Engineer: An alanine sits on a strand at the heart of this site, with the nanobody's CDR3 loop gathered around it. The target is ferrous iron transport protein A from Chloroflexota, possibly just one domain of it.

Target sequence: MQQVVPREVADGSEQPQQSLTDLRPGACGRVTHIAAACQGSERRRLMDLGIVPGTLITVEMRSPAGNPTAYRVRGALIALRQEQARFVGVVALQEGAYNE

Starting nanobody: EVQLVESGGGLVQAGGSLRLSCAASGSISSIEGMGWYRQAPGKQRVVVASIKSDGSTDYSNSVKGRFTISRDNAKNTVYLQMNSLKPEDTAVYYCWLWTSDMRFYWGQGTQVTVSS

The two are predicted to dock like this:
Amino acid sequence: MQQVVPREVADGSEQPQQSLTDLRPGACGRVTHIAAACQGSERRRLMDLGIVPGTLITVEMRSPAGNPTAYRVRGALIALRQEQARFVGVVALQEGAYNE
Amino acid sequence: EVQLVESGGGLVQAGGSLRLSCAASGSISSIEGMGWYRQAPGKQRVVVASIKSDGSTDYSNSVKGRFTISRDNAKNTVYLQMNSLKPEDTAVYYCWLWTSDMRFYWGQGTQVTVSS
């Protein structure tokens, strides 16, 4: 007996996605993309900091107003404002699992 | 390279006051804000207060009314005036700074100990 759980939709462009802003402190997500609305030098800066598809990002610390939030990217702490972080699409990883 | 140097920590009796200072030096891109967080042994880091370049401030509920964050117009220096200190304020206080190029910097910390 096998149950099928269709987690993936054939048209991935409409899959429910989270951004970095949806993760709570301590949570980890894998980058899926940077939103098309983020263009030019700001997009390039995010990529230069290592925020590219496949990268793991952990939410380290949030200021009282949430602006900025510190994220760990490849061992370095990066400060993003909410308007920057919402451009970064992620898939949340299972909380409490210690991978690596 | 950016360095943040905290000072002003120490031992004080409950009800007392301390003023922390943090000076930033080095090659600093545009600073968007500075702030303070604290960490007691075995506890999570807690952001205490922040001040943006436009002067707006934000405080955690645990310190509102007792702590005041301010900046020096000479730039790159932030202060935390801590009044009515309580034993639960005991922690290492770290200055932090963030920039328009998305960099986050923090200092080595200064110990604040409030005795009952």

Analyst: That is the target's Ala79, numbering each chain sequentially rather than by an antibody scheme. Helices lie to one side of it, and a loop carrying Pro64 and Pro68 to the other. Every structure and outcome here is computed, and only experiments could confirm them.

Engineer: The binder's Phe104, in CDR3, rests on the target's Met61, Ala70, Leu77, Ile78 and Ala79. Is binding predicted to be lost with F104Y?

Analyst: Yes, it declines, and the variant has no reliable pose. The added hydroxyl may be hard to accommodate on this nonpolar patch. The start remains the working design.

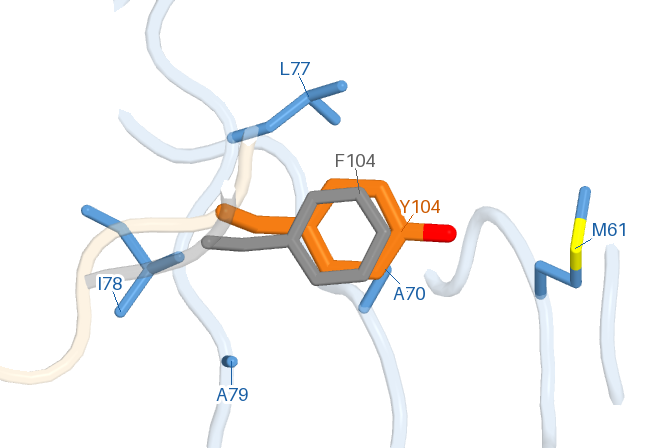
F104Y, with the old side chain in gray, the new in orange, and the target's Met61, Ala70, Leu77, Ile78 and Ala79 in blue. Each close-up shows one of several predicted models, with close polar atoms joined by dashes; the description keeps to bonds found in a majority of the models.

Engineer: The binder's Met102, also in CDR3, touches the target's Arg45, Leu46, Leu49, Leu80 and Gln84, with a backbone hydrogen bond to Ala79. Does M102L make a weaker predicted binder?

Analyst: Yes, weaker, with no dependable placement. Leucine is hydrophobic too, but shorter and branched, so it may fit against the helices less well.

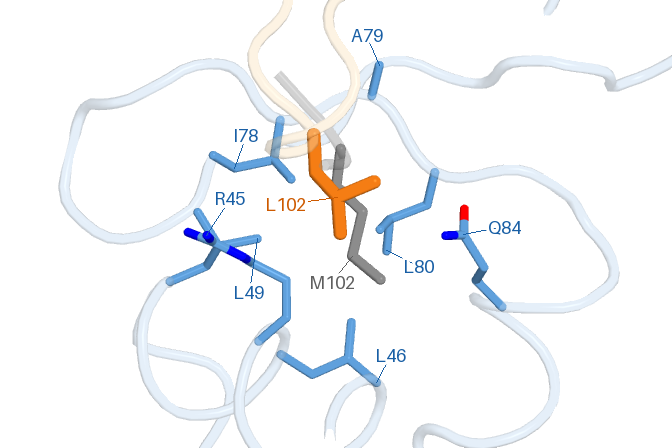
M102L beside the target's Arg45, Leu46, Leu49, Leu80 and Gln84.

Engineer: The binder's Asp58, in CDR2, lies against the target's Pro64 and Ala65 and hydrogen-bonds to the latter's backbone. Should D58F, together with F104V on the nonpolar patch, bind worse than the working design?

Analyst: Yes, it is predicted to be worse, and its position is uncertain. Phenylalanine cannot make that hydrogen bond, and valine covers less surface than a ring. Either could be responsible.

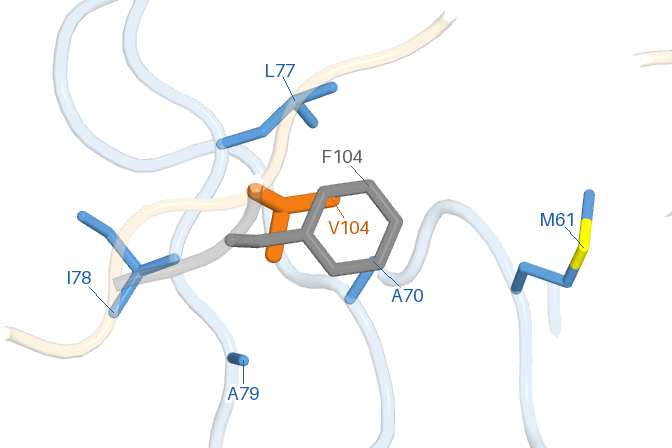
F104V among the target's Met61, Ala70, Leu77, Ile78 and Ala79.

Engineer: The binder's Trp98, in CDR3, leans on the target's Pro68 and Ala79. Does W98V improve the modelled fit?

Analyst: No, predicted binding worsens, and no clear pose emerges. Aromatic rings stack well on proline, and valine probably leaves that surface poorly covered.

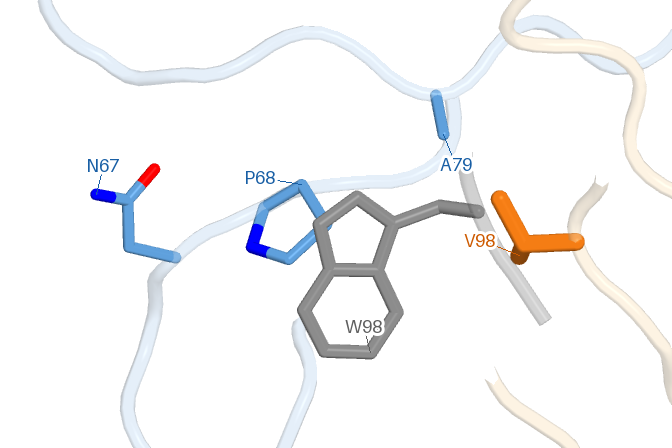
W98V near the target's Asn67, Pro68 and Ala79.

Engineer: Beside the binder's Met102, with its helix contacts, Arg103 only grazes the target's Leu49 and Ala79. Is binding expected to fall with M102D and R103L?

Analyst: Yes, it falls, without a trustworthy pose. Putting a carboxylate among the target's leucines is plausibly costly, though the substitutions cannot be judged separately.

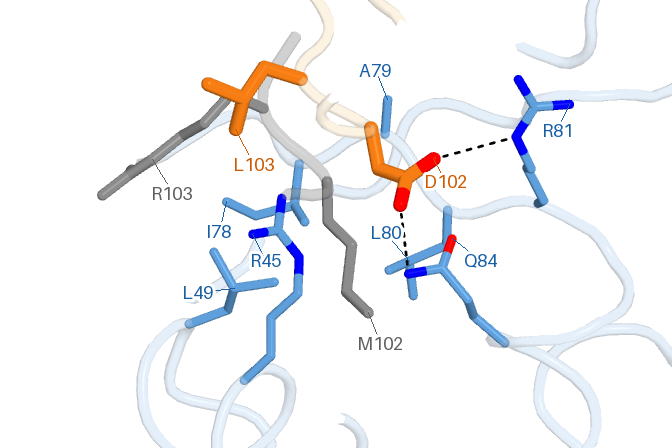
M102D and R103L near the target's Arg45, Leu49, Ala79 and Leu80.

Engineer: R103S shortens that peripheral arginine, while F104W enlarges the ring over the target's Met61 and Leu77. Is this a weaker predicted binder?

Analyst: Yes, weaker, again with no settled placement. Tryptophan may crowd the patch, but the serine could also contribute. The start is still the working design.

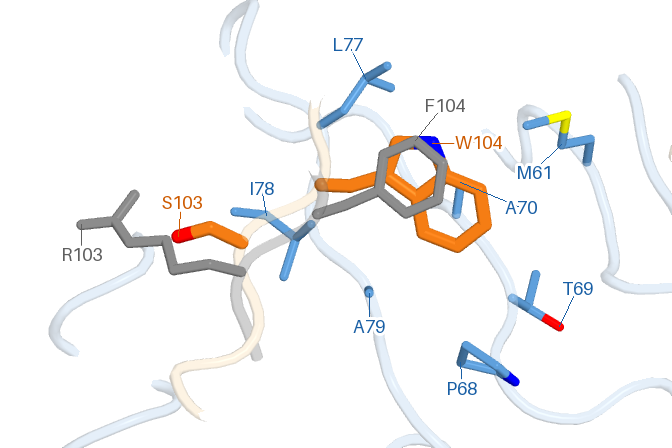
F104W and R103S with the target's Met61, Ala70, Leu77 and Ala79.

Engineer: The binder's Lys52, in CDR2, brushes the target's Asn67, and Arg103 skims Leu49 and Ala79. In deciding what to keep, should we expect K52H with R103M to bind worse?

Analyst: No, it should bind better, and it becomes the working design. His52 still only brushes Asn67, and Met103 lightly meets Leu49 and Leu77. The binder's Asp58 loses its Pro64 contact and its hydrogen bond to Ala65, and Met102 leaves Gln84, so contacts do not explain the gain. Shedding positive charge near an arginine-rich site may help, but neither substitution can take the credit alone.

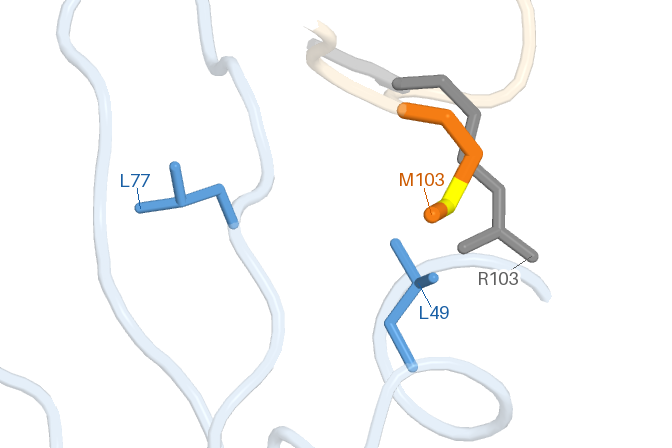
R103M beside the target's Leu49 and Leu77.

Engineer: The binder's Met102 now touches the target's Arg45, Leu46, Leu49 and Leu80, still bonded to Ala79's backbone. Does M102F improve predicted complementarity?

Analyst: No, predicted binding is about the same. Phenylalanine keeps all those interactions and also reaches the target's Glu42 and Gln84. There seems to be room for a ring, but no evident benefit, so methionine stays.

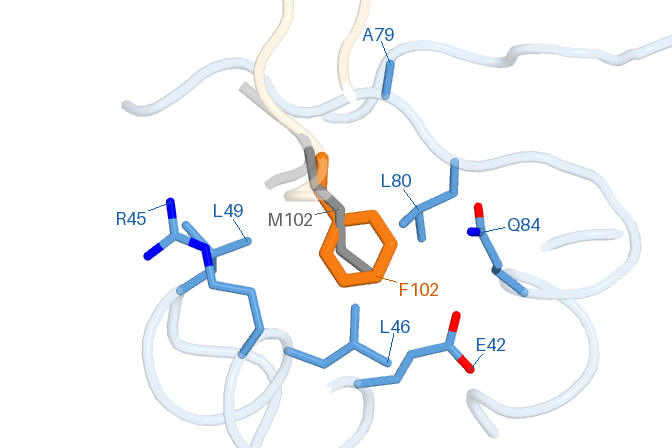
M102F with the target's Glu42, Arg45, Leu46, Leu49, Leu80 and Gln84.

Engineer: In CDR3, the binder's Trp98 covers the target's Pro68 and Ala79, and Asp101 lies against the target's Arg45. Is binding lost in the model with W98R and D101E?

Analyst: Yes, predicted binding drops sharply, with no reliable pose. Arginine replaces a ring with positive charge near the target's Arg81, while glutamate lengthens the acidic side chain. Their shares are unclear.

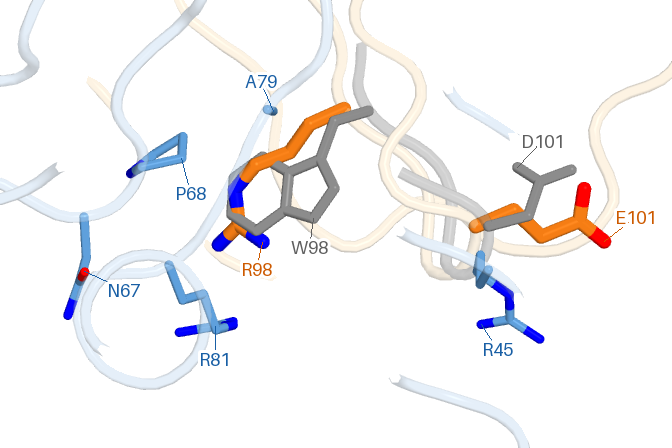
W98R and D101E near the target's Arg45, Pro68, Ala79 and Arg81.

Engineer: The binder's Ser50, in CDR2, just reaches the target's Asn67, and Ser100, in CDR3, has no consistent contact. Do S50Y and S100P weaken predicted binding?

Analyst: Yes, greatly, and the placement is uncertain. Tyrosine might crowd the target's loop, or proline might distort CDR3 just ahead of Met102.

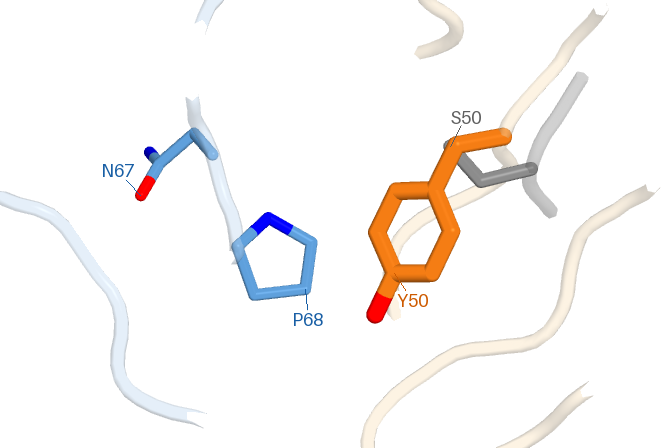
S50Y beside the target's Asn67 and Pro68.

Engineer: M102T puts a small polar residue where methionine meets the target's Arg45, Leu46, Leu49 and Leu80. Should it bind worse than the working design?

Analyst: Yes, far worse by prediction, with no dependable pose. Threonine probably cannot reach across the hydrophobic surface that methionine and phenylalanine both cover.

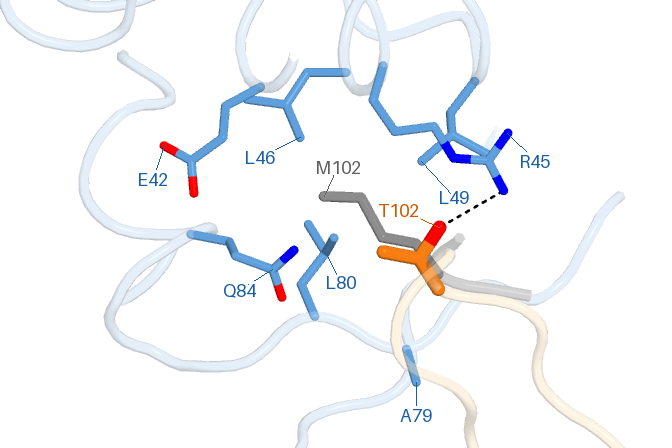
M102T facing the target's Arg45, Leu46, Leu49 and Leu80.

Engineer: W98Y swaps the binder's tryptophan on the target's Pro68 and Ala79 for tyrosine. Does it improve the modelled fit?

Analyst: Yes, predicted binding improves greatly, and this becomes the working design. Tyr98 touches the same residues, so the contacts alone do not account for it. A smaller ring may sit more comfortably while keeping the flat face that valine lacks.

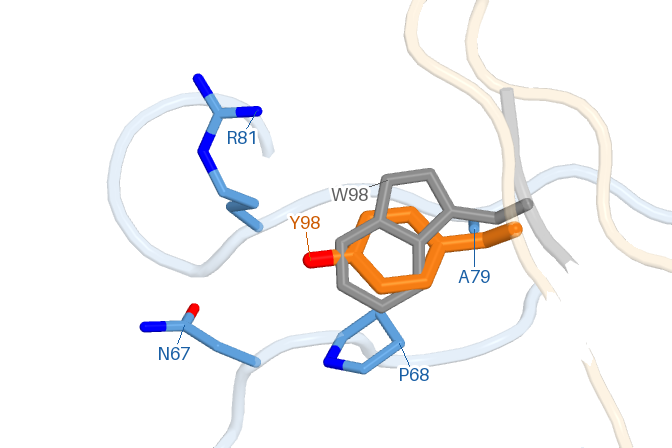
W98Y with the target's Asn67, Pro68, Ala79 and Arg81.

Engineer: The binder's Ser50 now skirts the target's Ser63, Pro64 and Asn67, and His52 rests on Asn67. Is predicted binding lost with S50E and H52S?

Analyst: Yes, it declines steeply, and no clear pose remains. Glutamate may put charge in a tight space, and serine may lose histidine's contact. We cannot tell which matters more.

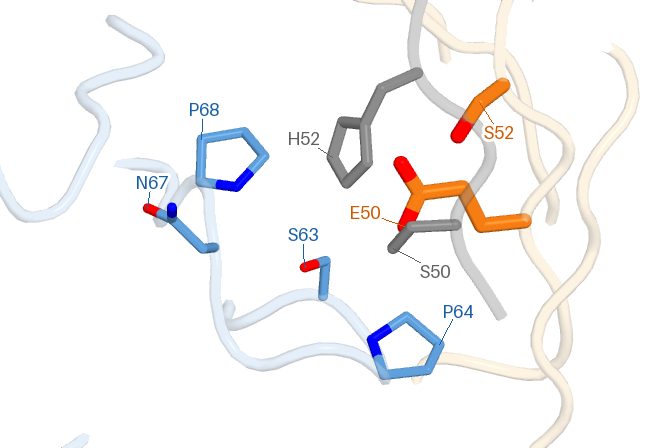
S50E and H52S near the target's Ser63, Pro64, Asn67 and Pro68.

Engineer: Does Y98R, replacing the binder's ring on the target's Pro68 and Ala79, make a weaker predicted binder?

Analyst: Yes, much weaker, without a trustworthy placement. Here arginine is the only change, which suggests that a flexible, positive side chain suits neither the proline surface nor the target's nearby Arg81.

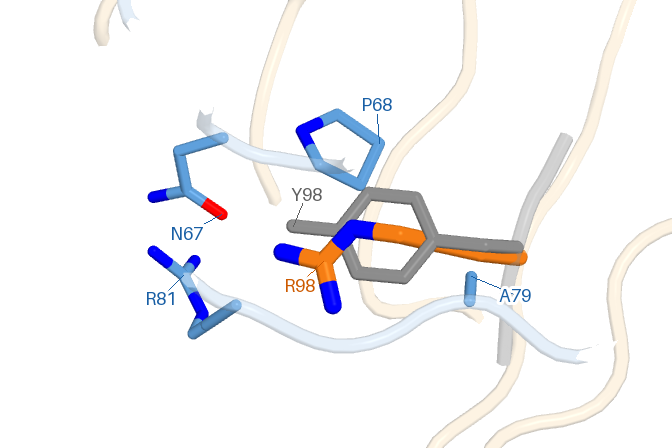
Y98R near the target's Pro68, Ala79 and Arg81.

Engineer: In this working design, the binder's Met102 spans the target's Glu42, Arg45, Leu46, Leu49 and Leu80. Should M102L bind worse in this setting?

Analyst: Yes, it is expected to be far worse. Leucine keeps Arg45, Leu49 and the backbone bond to Ala79, but loses Glu42, Leu46 and Leu80. The binder's Val47 also leaves the target's Pro64, and Asp101 loses a backbone hydrogen bond to the target's Arg45. Reach and shape apparently matter as well as hydrophobicity.

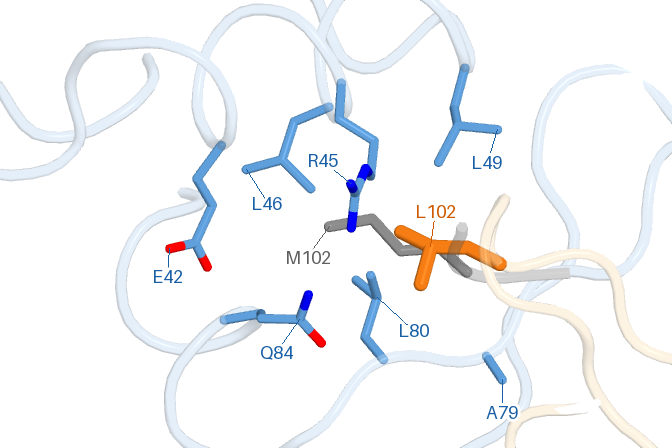
M102L with the target's Glu42, Arg45, Leu46, Leu49 and Leu80.

Engineer: The binder's Tyr59, in CDR2, grazes the target's Pro64. Phe104 covers its usual patch and now has a backbone hydrogen bond to the target's Leu77. Do Y59F and F104I improve predicted complementarity?

Analyst: No, predicted binding worsens. Phe59 still grazes Pro64, while Ile104 keeps Leu77, Ile78 and Ala79 but loses Met61, Ala70 and the backbone bond. The binder's His52 gains a hydrogen bond to the target's Arg81, and Tyr98 meets it too. The losses at 104 look the likelier cause, though Y59F is not ruled out.

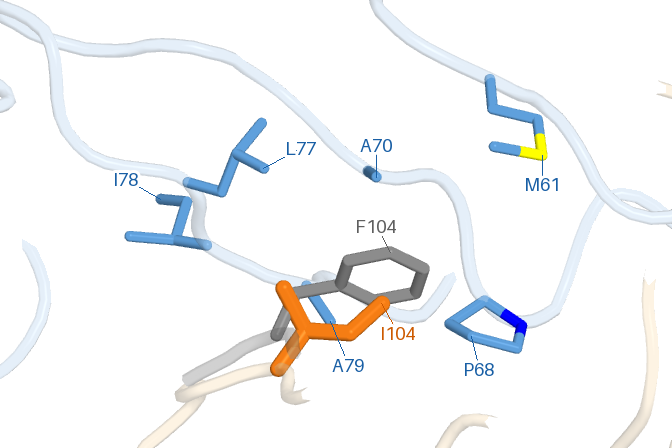
F104I among the target's Met61, Ala70, Leu77, Ile78 and Ala79.

Engineer: Y98D and F104L replace the binder's rings on the target's Pro68 and on the patch around Leu77. Is binding predicted to be lost?

Analyst: Yes, it falls heavily. Asp98 keeps Pro68 and Ala79 and forms a salt bridge with the target's Arg81. The binder's Glu32 and His52 gain hydrogen bonds to Arg81, and Met102 regains Gln84. But Leu104 loses Met61, Leu77 and the backbone bond. The new polar contacts apparently cannot make up for removing both rings.

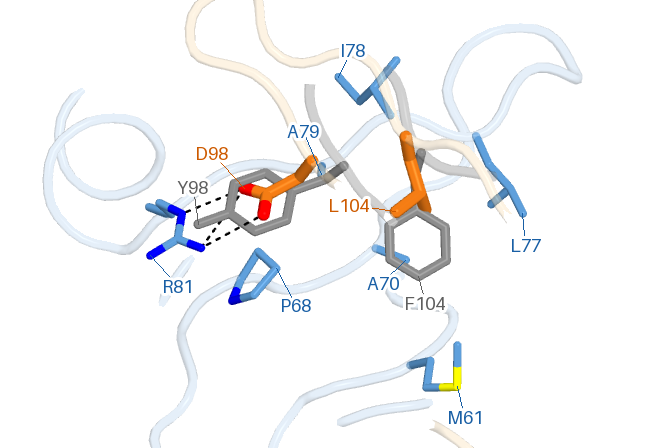
F104L and Y98D with the target's Met61, Pro68, Leu77, Ala79 and Arg81.

Engineer: Does F104L alone, where phenylalanine touches the target's Met61, Ala70, Leu77, Ile78 and Ala79, weaken predicted binding?

Analyst: Yes, it is weaker. Leucine keeps all those contacts and the backbone bond, so the cause is not obvious; a flat ring may simply fill the space better. The drop is smaller than with Y98D included, suggesting that aspartate carries its own cost.

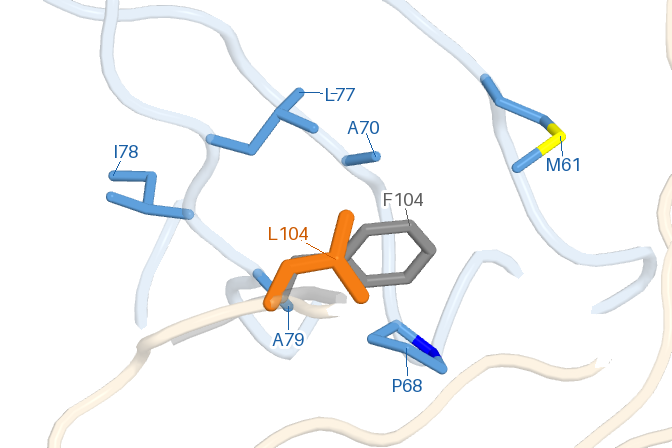
F104L against the target's Met61, Ala70, Leu77, Ile78 and Ala79.

Engineer: Which design comes out best?

Analyst: The one carrying K52H, W98Y and R103M. It is predicted to bind far better than the start, with moderate confidence in the modelled interface.

Final nanobody: EVQLVESGGGLVQAGGSLRLSCAASGSISSIEGMGWYRQAPGKQRVVVASIHSDGSTDYSNSVKGRFTISRDNAKNTVYLQMNSLKPEDTAVYYCWLYTSDMMFYWGQGTQVTVSS

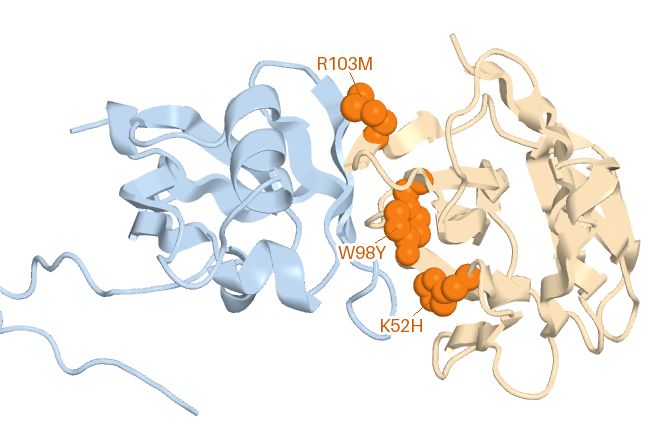
The final complex, with the target in pale blue, the binder in pale orange and side chains that differ from the start as orange spheres.

Engineer: What does this target want from a binder?

Analyst: The predictions favor a largely hydrophobic CDR3, held by backbone hydrogen bonds to the target's Leu77 and Ala79. They prefer tyrosine at binder position 98 over the target's Pro68, methionine or phenylalanine at 102 against the helical leucines, and phenylalanine at 104 on the strands. His52 and Met103 are favored as a pair.

The binder's framework supports this, though those positions are not varied: Tyr37, Val47 and Trp106 meet the target's Met61, Trp96 in CDR3 adjoins them on Pro68, and the binder's Arg45 forms a salt bridge with the target's Glu60.

The predictions disfavor charged or small residues at 98, shorter or polar ones at 102, and every replacement tried at 104. Larger residues at 50 and proline at 100 are suspect too, though they appear only alongside other substitutions.